Researcher: A tryptophan on one of the target's helices stands out in this site, among aromatic side chains bordered by charged ones. The target is a NIPSNAP protein from Paraburkholderia, possibly a single domain of it: MFYELRTYICTPGRLHAVAERFEHPVLGIFHELGIQTIGFWTTEADSKSELIYLLKWNSEAERAEKMGAFLKDPRWLEAKLSSERDGPIVESFSAKTLTPTTFSALR

The binder is a nanobody, numbered sequentially rather than by an antibody scheme, and it starts as: QVQLVESGGGLVQTGGSLRLSCAASGRTSSLLRMGWFRQAPGKEREFVSSISWKSGRTFYANSVKGRFTISRDNAKNTVYLQMNSLKAEDTAVYYCAALDDPFGTVGSEEDYVYWGQGTQVTVSS

Here is the predicted structure of the unmutated complex.
């Protein structure tokens, strides 16, 4: 069991578009696939708009299977295409695998 | 919609160096990450290295850290893999790959949607 912290640096002025795409259709697809989301946050620092979210995985095999299915889901592919008609809305991303400490409330 | 073309493979002696190139063409503005995978005979394809299209942040498999360097030339839409201190175990077909999906990861081949044809690297003693 581990957590995955994902950070998106959004194209300037497009943070709202990234958030809307999560609301519809991404979170619905995540729910159907059983992808466990812990939370979603935004922040603004140094002229960057970021969307940050935390996922929980029981195993690497689960992550590969479920995220692999998500990446091929036609609803996601259409949403990506339509939201990015005027160019990408995410400039870059990072992903970190996290192991909870013994004192963490999220274990 | 994105085409990737590798070059620079060949035969080299143990301890030698090679530099692989991967030129991207087409809708390259959508790319988020490019990288290299390799497949040795009889083995599954494995991650070697990747670089973020915009930020230049790099990642390496443990087996190549300190020996291989990935870099990007933004003007040429080209990614390079400098391979130093080559060993027999580095013998493989090397594939350039790219992803354009922010839900992908840095090292999982299933997340890369564009692939080159591969270039052979053979390291002999």

How do they meet?

Modeller: Every structure and outcome here is a computer prediction, not a measurement. The binder's CDR3 loop sets Phe103 among the target's Phe22, Val26, Phe30, Tyr53, Met67, Phe70 and that tryptophan, Trp76. On either side, the backbones of binder Pro102 and Gly104 hydrogen-bond to target Arg6, and Pro102 also bonds to Tyr8. Binder Leu32 and Leu99 rest against Phe93, on a target strand.

Researcher: Would T105D, in CDR3, help or hurt the interaction?

Modeller: Help, the prediction says. Thr105 only grazes target Arg63 and Phe93, whereas aspartate settles against Arg63, whose positive charge plausibly suits it. Binder Val106 gains contact with Phe93, though Pro102 loses Trp76. This candidate becomes the current lead, on which the next mutation is made.

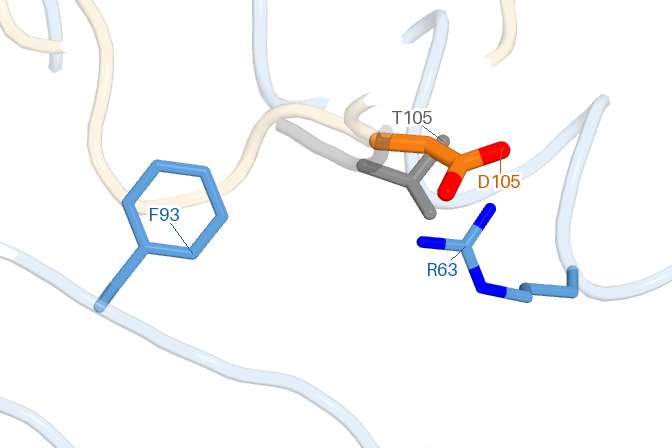
T105D beside target Arg63 and Phe93, with the old side chain gray, the new one orange and target residues blue. Here and below, any dashes link polar atoms that lie close in one sampled model; some don't hold up in repeat predictions, and the text doesn't count them.

Researcher: Might the F103L candidate be expected to bind more poorly?

Modeller: Yes, far poorer binding is expected. Phenylalanine fills a largely aromatic pocket, and with leucine no reliable complex emerges. Leucine is hydrophobic too, but probably lacks the size and flat face for this space. The current lead stands.

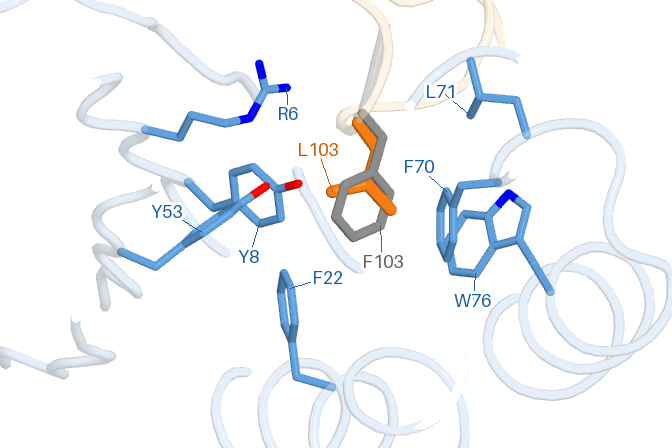
F103L with target residues including Phe22, Tyr53, Phe70 and Trp76.

Researcher: For M34V+K54R+R57K, in which direction does binding change?

Modeller: Upward: predicted binding improves, and all three mutations carry forward. In CDR2, Arg54 lies against target Glu91 as lysine did, while position 57 gives up a faint touch on Ser94. Position 34, in CDR1, has no lasting target contact either way. Binder Asp100 gains a salt bridge to target Lys80, but no single mutation can take the credit.

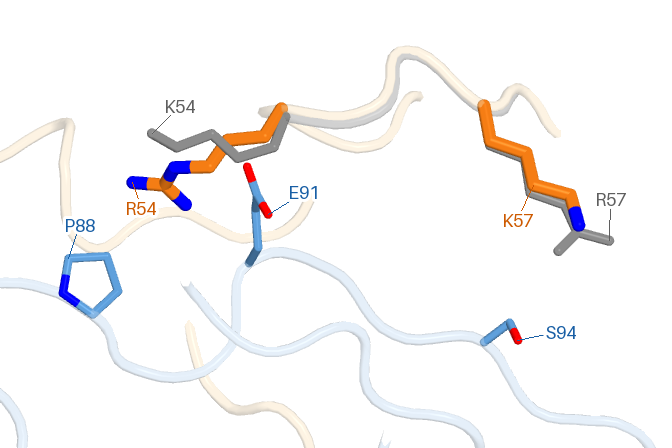
K54R and R57K near target Pro88, Glu91 and Ser94.

Researcher: Could L99F, in CDR3, boost affinity?

Modeller: No, it likely reduces it, so Leu99 stays. Both side chains lean on target Phe93, and the contacts don't explain the drop.

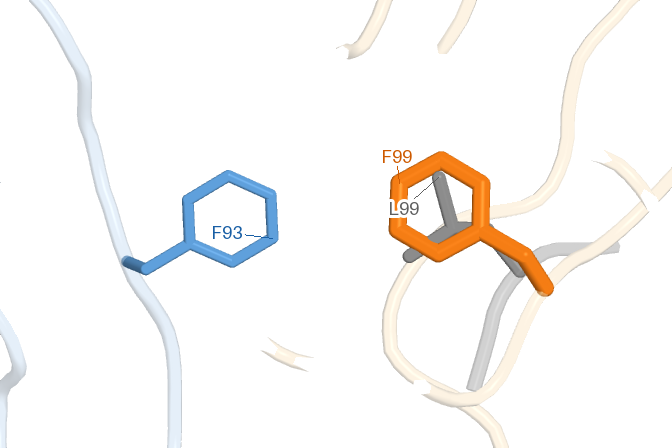
L99F beside target Phe93.

Researcher: Which way does binding move with L99K?

Modeller: Downward, in the prediction. Lysine hardly reaches target Phe93. Binder Arg33 loses that ring too, and Asp101 loses its hold on target Trp76, despite new contacts from Asp100, Pro102 and Phe103. Taken with L99F, this suggests a compact hydrophobic side chain fits best, and leucine remains.

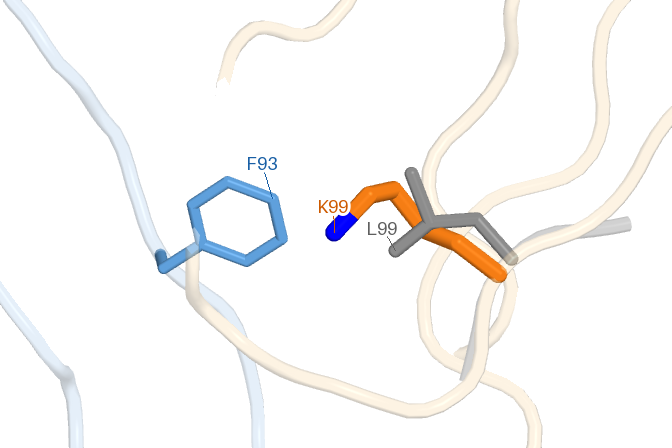
L99K beside target Phe93.

Researcher: Would D100E+F103Y+D105R, all in CDR3, help or hurt?

Modeller: Hurt, and badly, by prediction. Glu100 keeps a backbone hydrogen bond to target Lys80 but not the salt bridge. Tyr103 still occupies the pocket, bringing a polar hydroxyl with it. In the current lead, Asp105 pairs with target Arg63 while sitting near the like-charged Glu60; arginine reverses that, attracting Glu60 and facing Arg63. Salt bridges form elsewhere, but binder Arg33 and Val106 leave Phe93. The blame can't be divided, and none is kept.

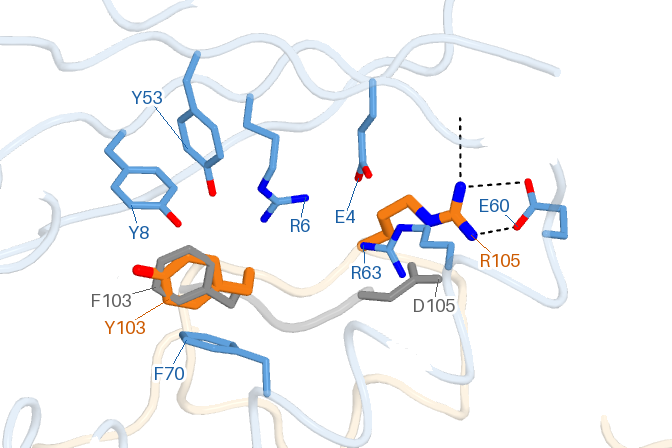
F103Y and D105R with target residues including Tyr53, Glu60, Arg63 and Phe70.

Researcher: Might R33V, in CDR1, be expected to weaken binding?

Modeller: No; it is predicted to bind better, and becomes the current lead. Valine touches target Phe93 as arginine did, and binder Arg54 gains a hydrogen bond to the backbone of target Glu91. A small nonpolar side chain may suit that ring better than a long charged one.

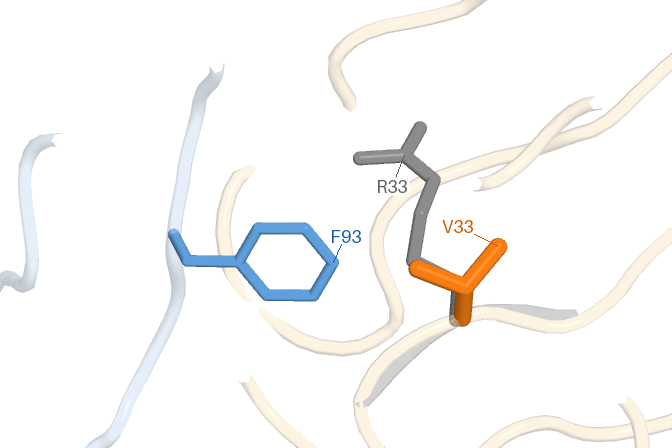
R33V beside target Phe93.

Researcher: For F103W, what is the direction of any change?

Modeller: Downward: computed binding deteriorates sharply. Phenylalanine's snug placement gives way to no trustworthy binding arrangement. Tryptophan is probably too bulky, so being aromatic isn't enough, and Phe103 stays.

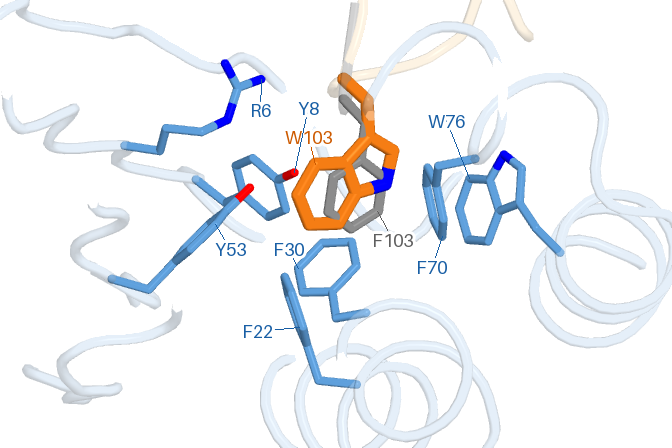
F103W with target residues including Phe22, Phe30, Tyr53 and Trp76.

Researcher: Could S29K, in CDR1, strengthen binding?

Modeller: No, binding likely stays level. Serine and lysine both just brush Pro88 in a target loop, so the position seems peripheral. The current lead keeps serine.

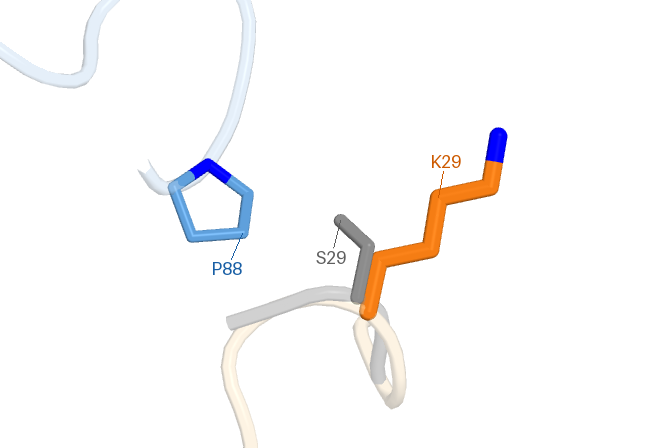
S29K near target Pro88.

Researcher: Where does binding go with D100E+F103L+G104L?

Modeller: Steeply downward, as modelled, and the candidate is dropped. The old residues engage target Lys80, the aromatic pocket and Arg6, respectively; the new set has no dependable placement. F103L alone already has that effect, so this says little about its companions.

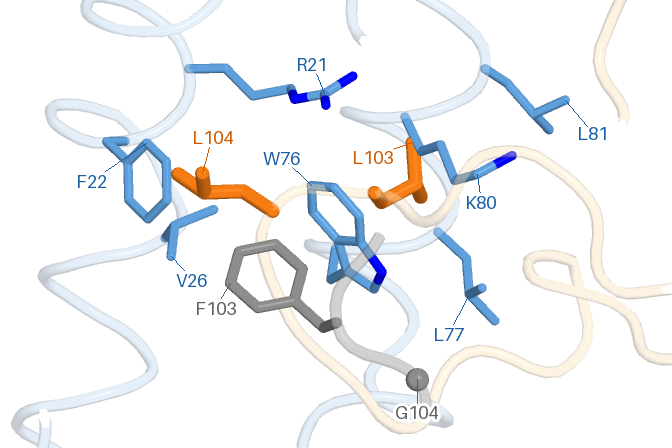
F103L and G104L laid onto the earlier design's pose, with target residues including Phe22, Val26, Trp76 and Lys80.

Researcher: Would L32W+D101F+F103W help or hurt?

Modeller: Hurt, heavily, in the prediction. In the current lead, which stands, Leu32 meets target Phe93, and Asp101 lies along Leu71, Trp76 and Lys80, hydrogen-bonding to Trp76. With larger aromatics at all three positions, no convincing complex forms. F103W could account for that by itself.

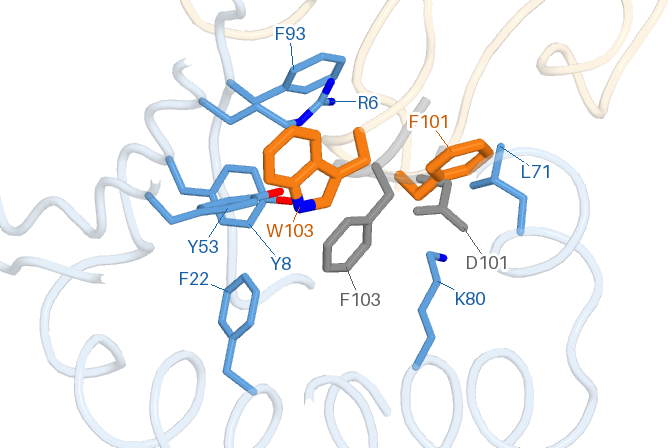
F103W and D101F laid onto the earlier design's pose, with target residues including Phe22, Tyr53, Leu71 and Lys80.

Researcher: Might F103R be expected to bind more poorly?

Modeller: Yes, much poorer binding is expected, and the binder's position becomes uncertain. Arginine would bury a charge where phenylalanine meets mostly nonpolar walls, which is presumably costly. It is set aside.

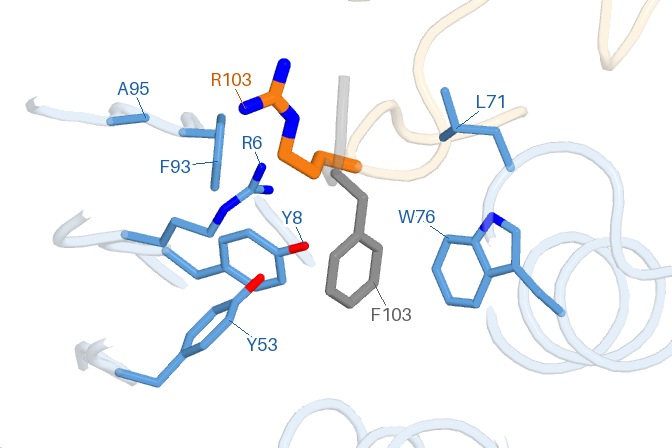
F103R with target residues including Arg6, Tyr8, Tyr53 and Trp76.

Researcher: For D111L, in CDR3, which way does the change run?

Modeller: Downward: predicted binding falls a long way, so Asp111 stays. Leucine might seem a natural partner for target Leu71, but aspartate already touches it. Binder Arg54 loses its hydrogen bond to target Glu91, which hardly explains so large a fall. Perhaps aspartate helps hold the loop's shape.

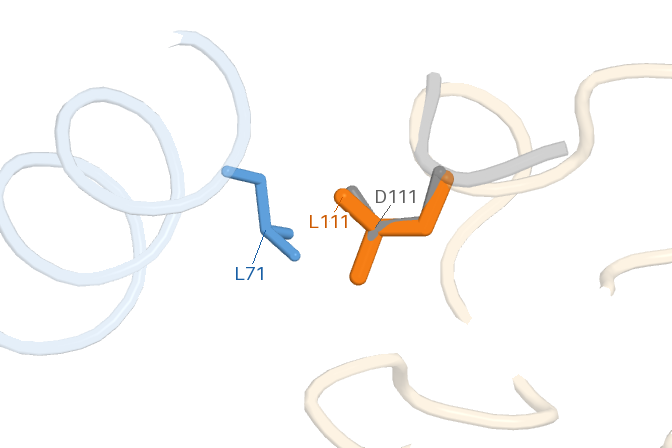
D111L beside target Leu71.

Researcher: Could P102R+F103L+G104R raise affinity?

Modeller: No, it likely lowers it greatly, and is not kept. These replace the whole segment that fills the pocket and bonds to target Arg6 and Tyr8, and no credible complex results. With F103L present, the arginines can't be judged separately.

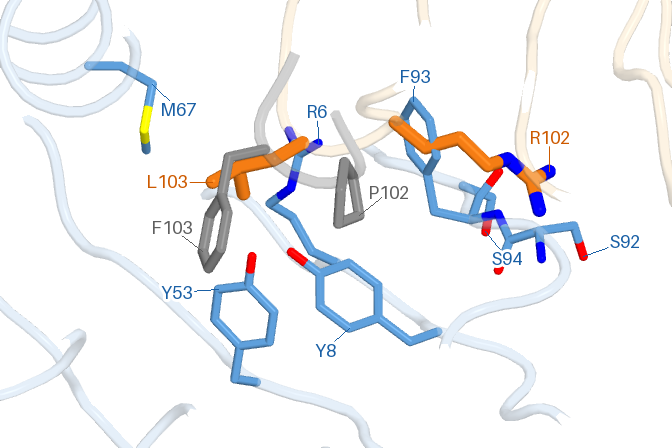
F103L and P102R laid onto the earlier design's pose, with target residues including Arg6, Tyr8, Tyr53 and Met67.

Researcher: Which direction does binding take with P102Y?

Modeller: Far downward, by prediction, so proline stays. Tyrosine preserves the backbone bonds and the contacts with target Tyr8 and Val90. It also reaches Trp76 and Phe93 and hydrogen-bonds to Arg21 and Glu84. Yet binder Arg54 leaves target Glu91, and the salt bridge to Lys80 passes from Asp100 to Asp101. Proline's rigid ring may set the loop's geometry in a way extra contacts can't replace.

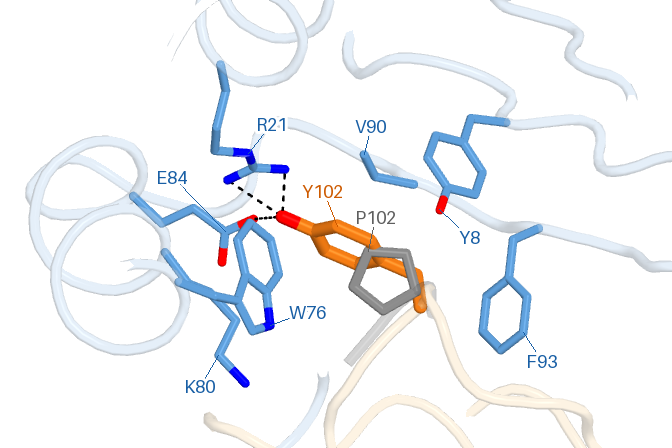
P102Y with target residues including Tyr8, Arg21, Trp76 and Glu84.

Researcher: Would K57H+P102R+D111N help or hurt?

Modeller: Hurt, severely, as computed, leaving the current lead in place. Lys57 only skims target Ser94, but Pro102 meets Tyr8 and Val90, and Asp111 meets Leu71. The candidate finds no secure placement even with Phe103 intact. That fits the sensitivity of positions 102 and 111, without isolating either.

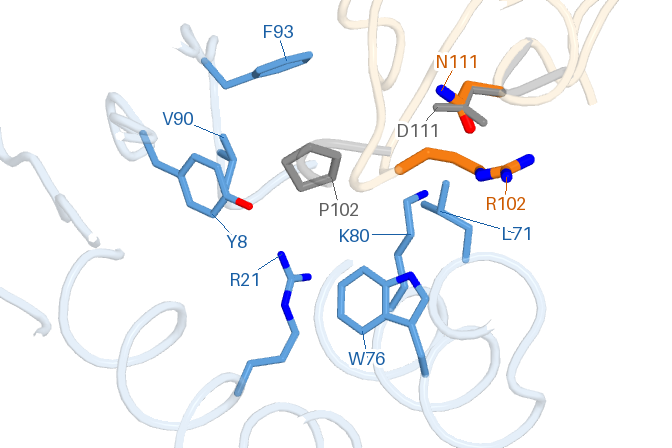
P102R and D111N laid onto the earlier design's pose, with target residues including Tyr8, Leu71, Trp76 and Val90.

Researcher: Might L99T+D100N+G104R be expected to bind less well?

Modeller: Yes, far weaker binding is expected, and it is dropped. Thr99 loses target Phe93. Neutral Asn100 retains the backbone bond to Lys80 but cannot form the salt bridge. Arg104 keeps glycine's bond to Arg6 and adds contact with Leu71, while binder Asp105 no longer rests against target Arg63. Any of these could contribute.

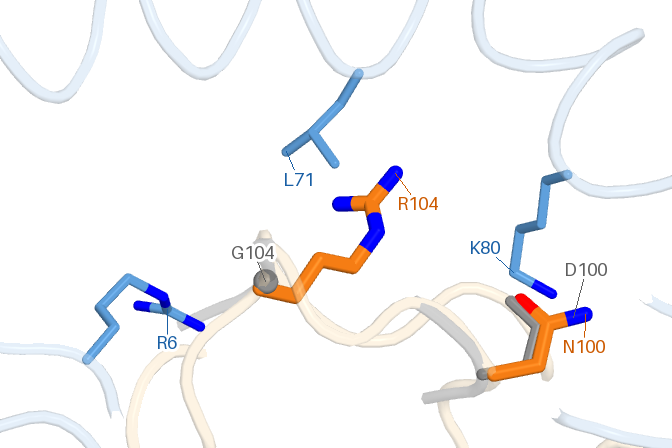
G104R and D100N with target Arg6, Leu71 and Lys80.

Researcher: Which design comes out best overall?

Modeller: The one carrying R33V+M34V+K54R+R57K+T105D, predicted to bind far better than the start, with a confidently modelled interface: QVQLVESGGGLVQTGGSLRLSCAASGRTSSLLVVGWFRQAPGKEREFVSSISWRSGKTFYANSVKGRFTISRDNAKNTVYLQMNSLKAEDTAVYYCAALDDPFGDVGSEEDYVYWGQGTQVTVSS

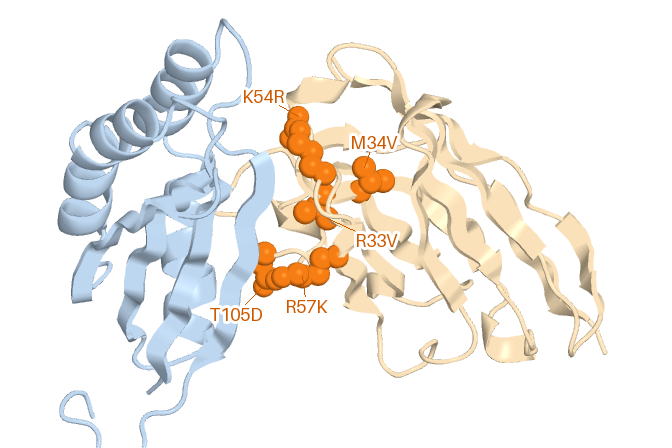
The final complex, with the target pale blue, the binder pale orange and side chains that differ from the start as orange spheres.

Researcher: So what does this target want from a binder?

Modeller: The predictions favor phenylalanine at binder position 103, in the pocket lined by Phe22, Tyr53, Phe70 and Trp76. They favor proline at 102 and, less certainly, glycine at 104, presenting their backbones to target Arg6 and, for proline, Tyr8. Target Phe93 appears to prefer compact hydrophobic neighbors such as binder Val33 and Leu99.

Around that core, they favor aspartate at 105 facing target Arg63, and at 111 beside Leu71. The best design also pairs Asp100 with Lys80, Asp101 with Trp76 and Arg54 with Glu91, though none of those binder residues is changed in isolation.

They argue against smaller, bulkier or charged replacements at 103, an aromatic ring or lysine at 99, and leucine at 111. They also warn against trading the proline for extra contacts, since touching more of this target need not improve predicted binding.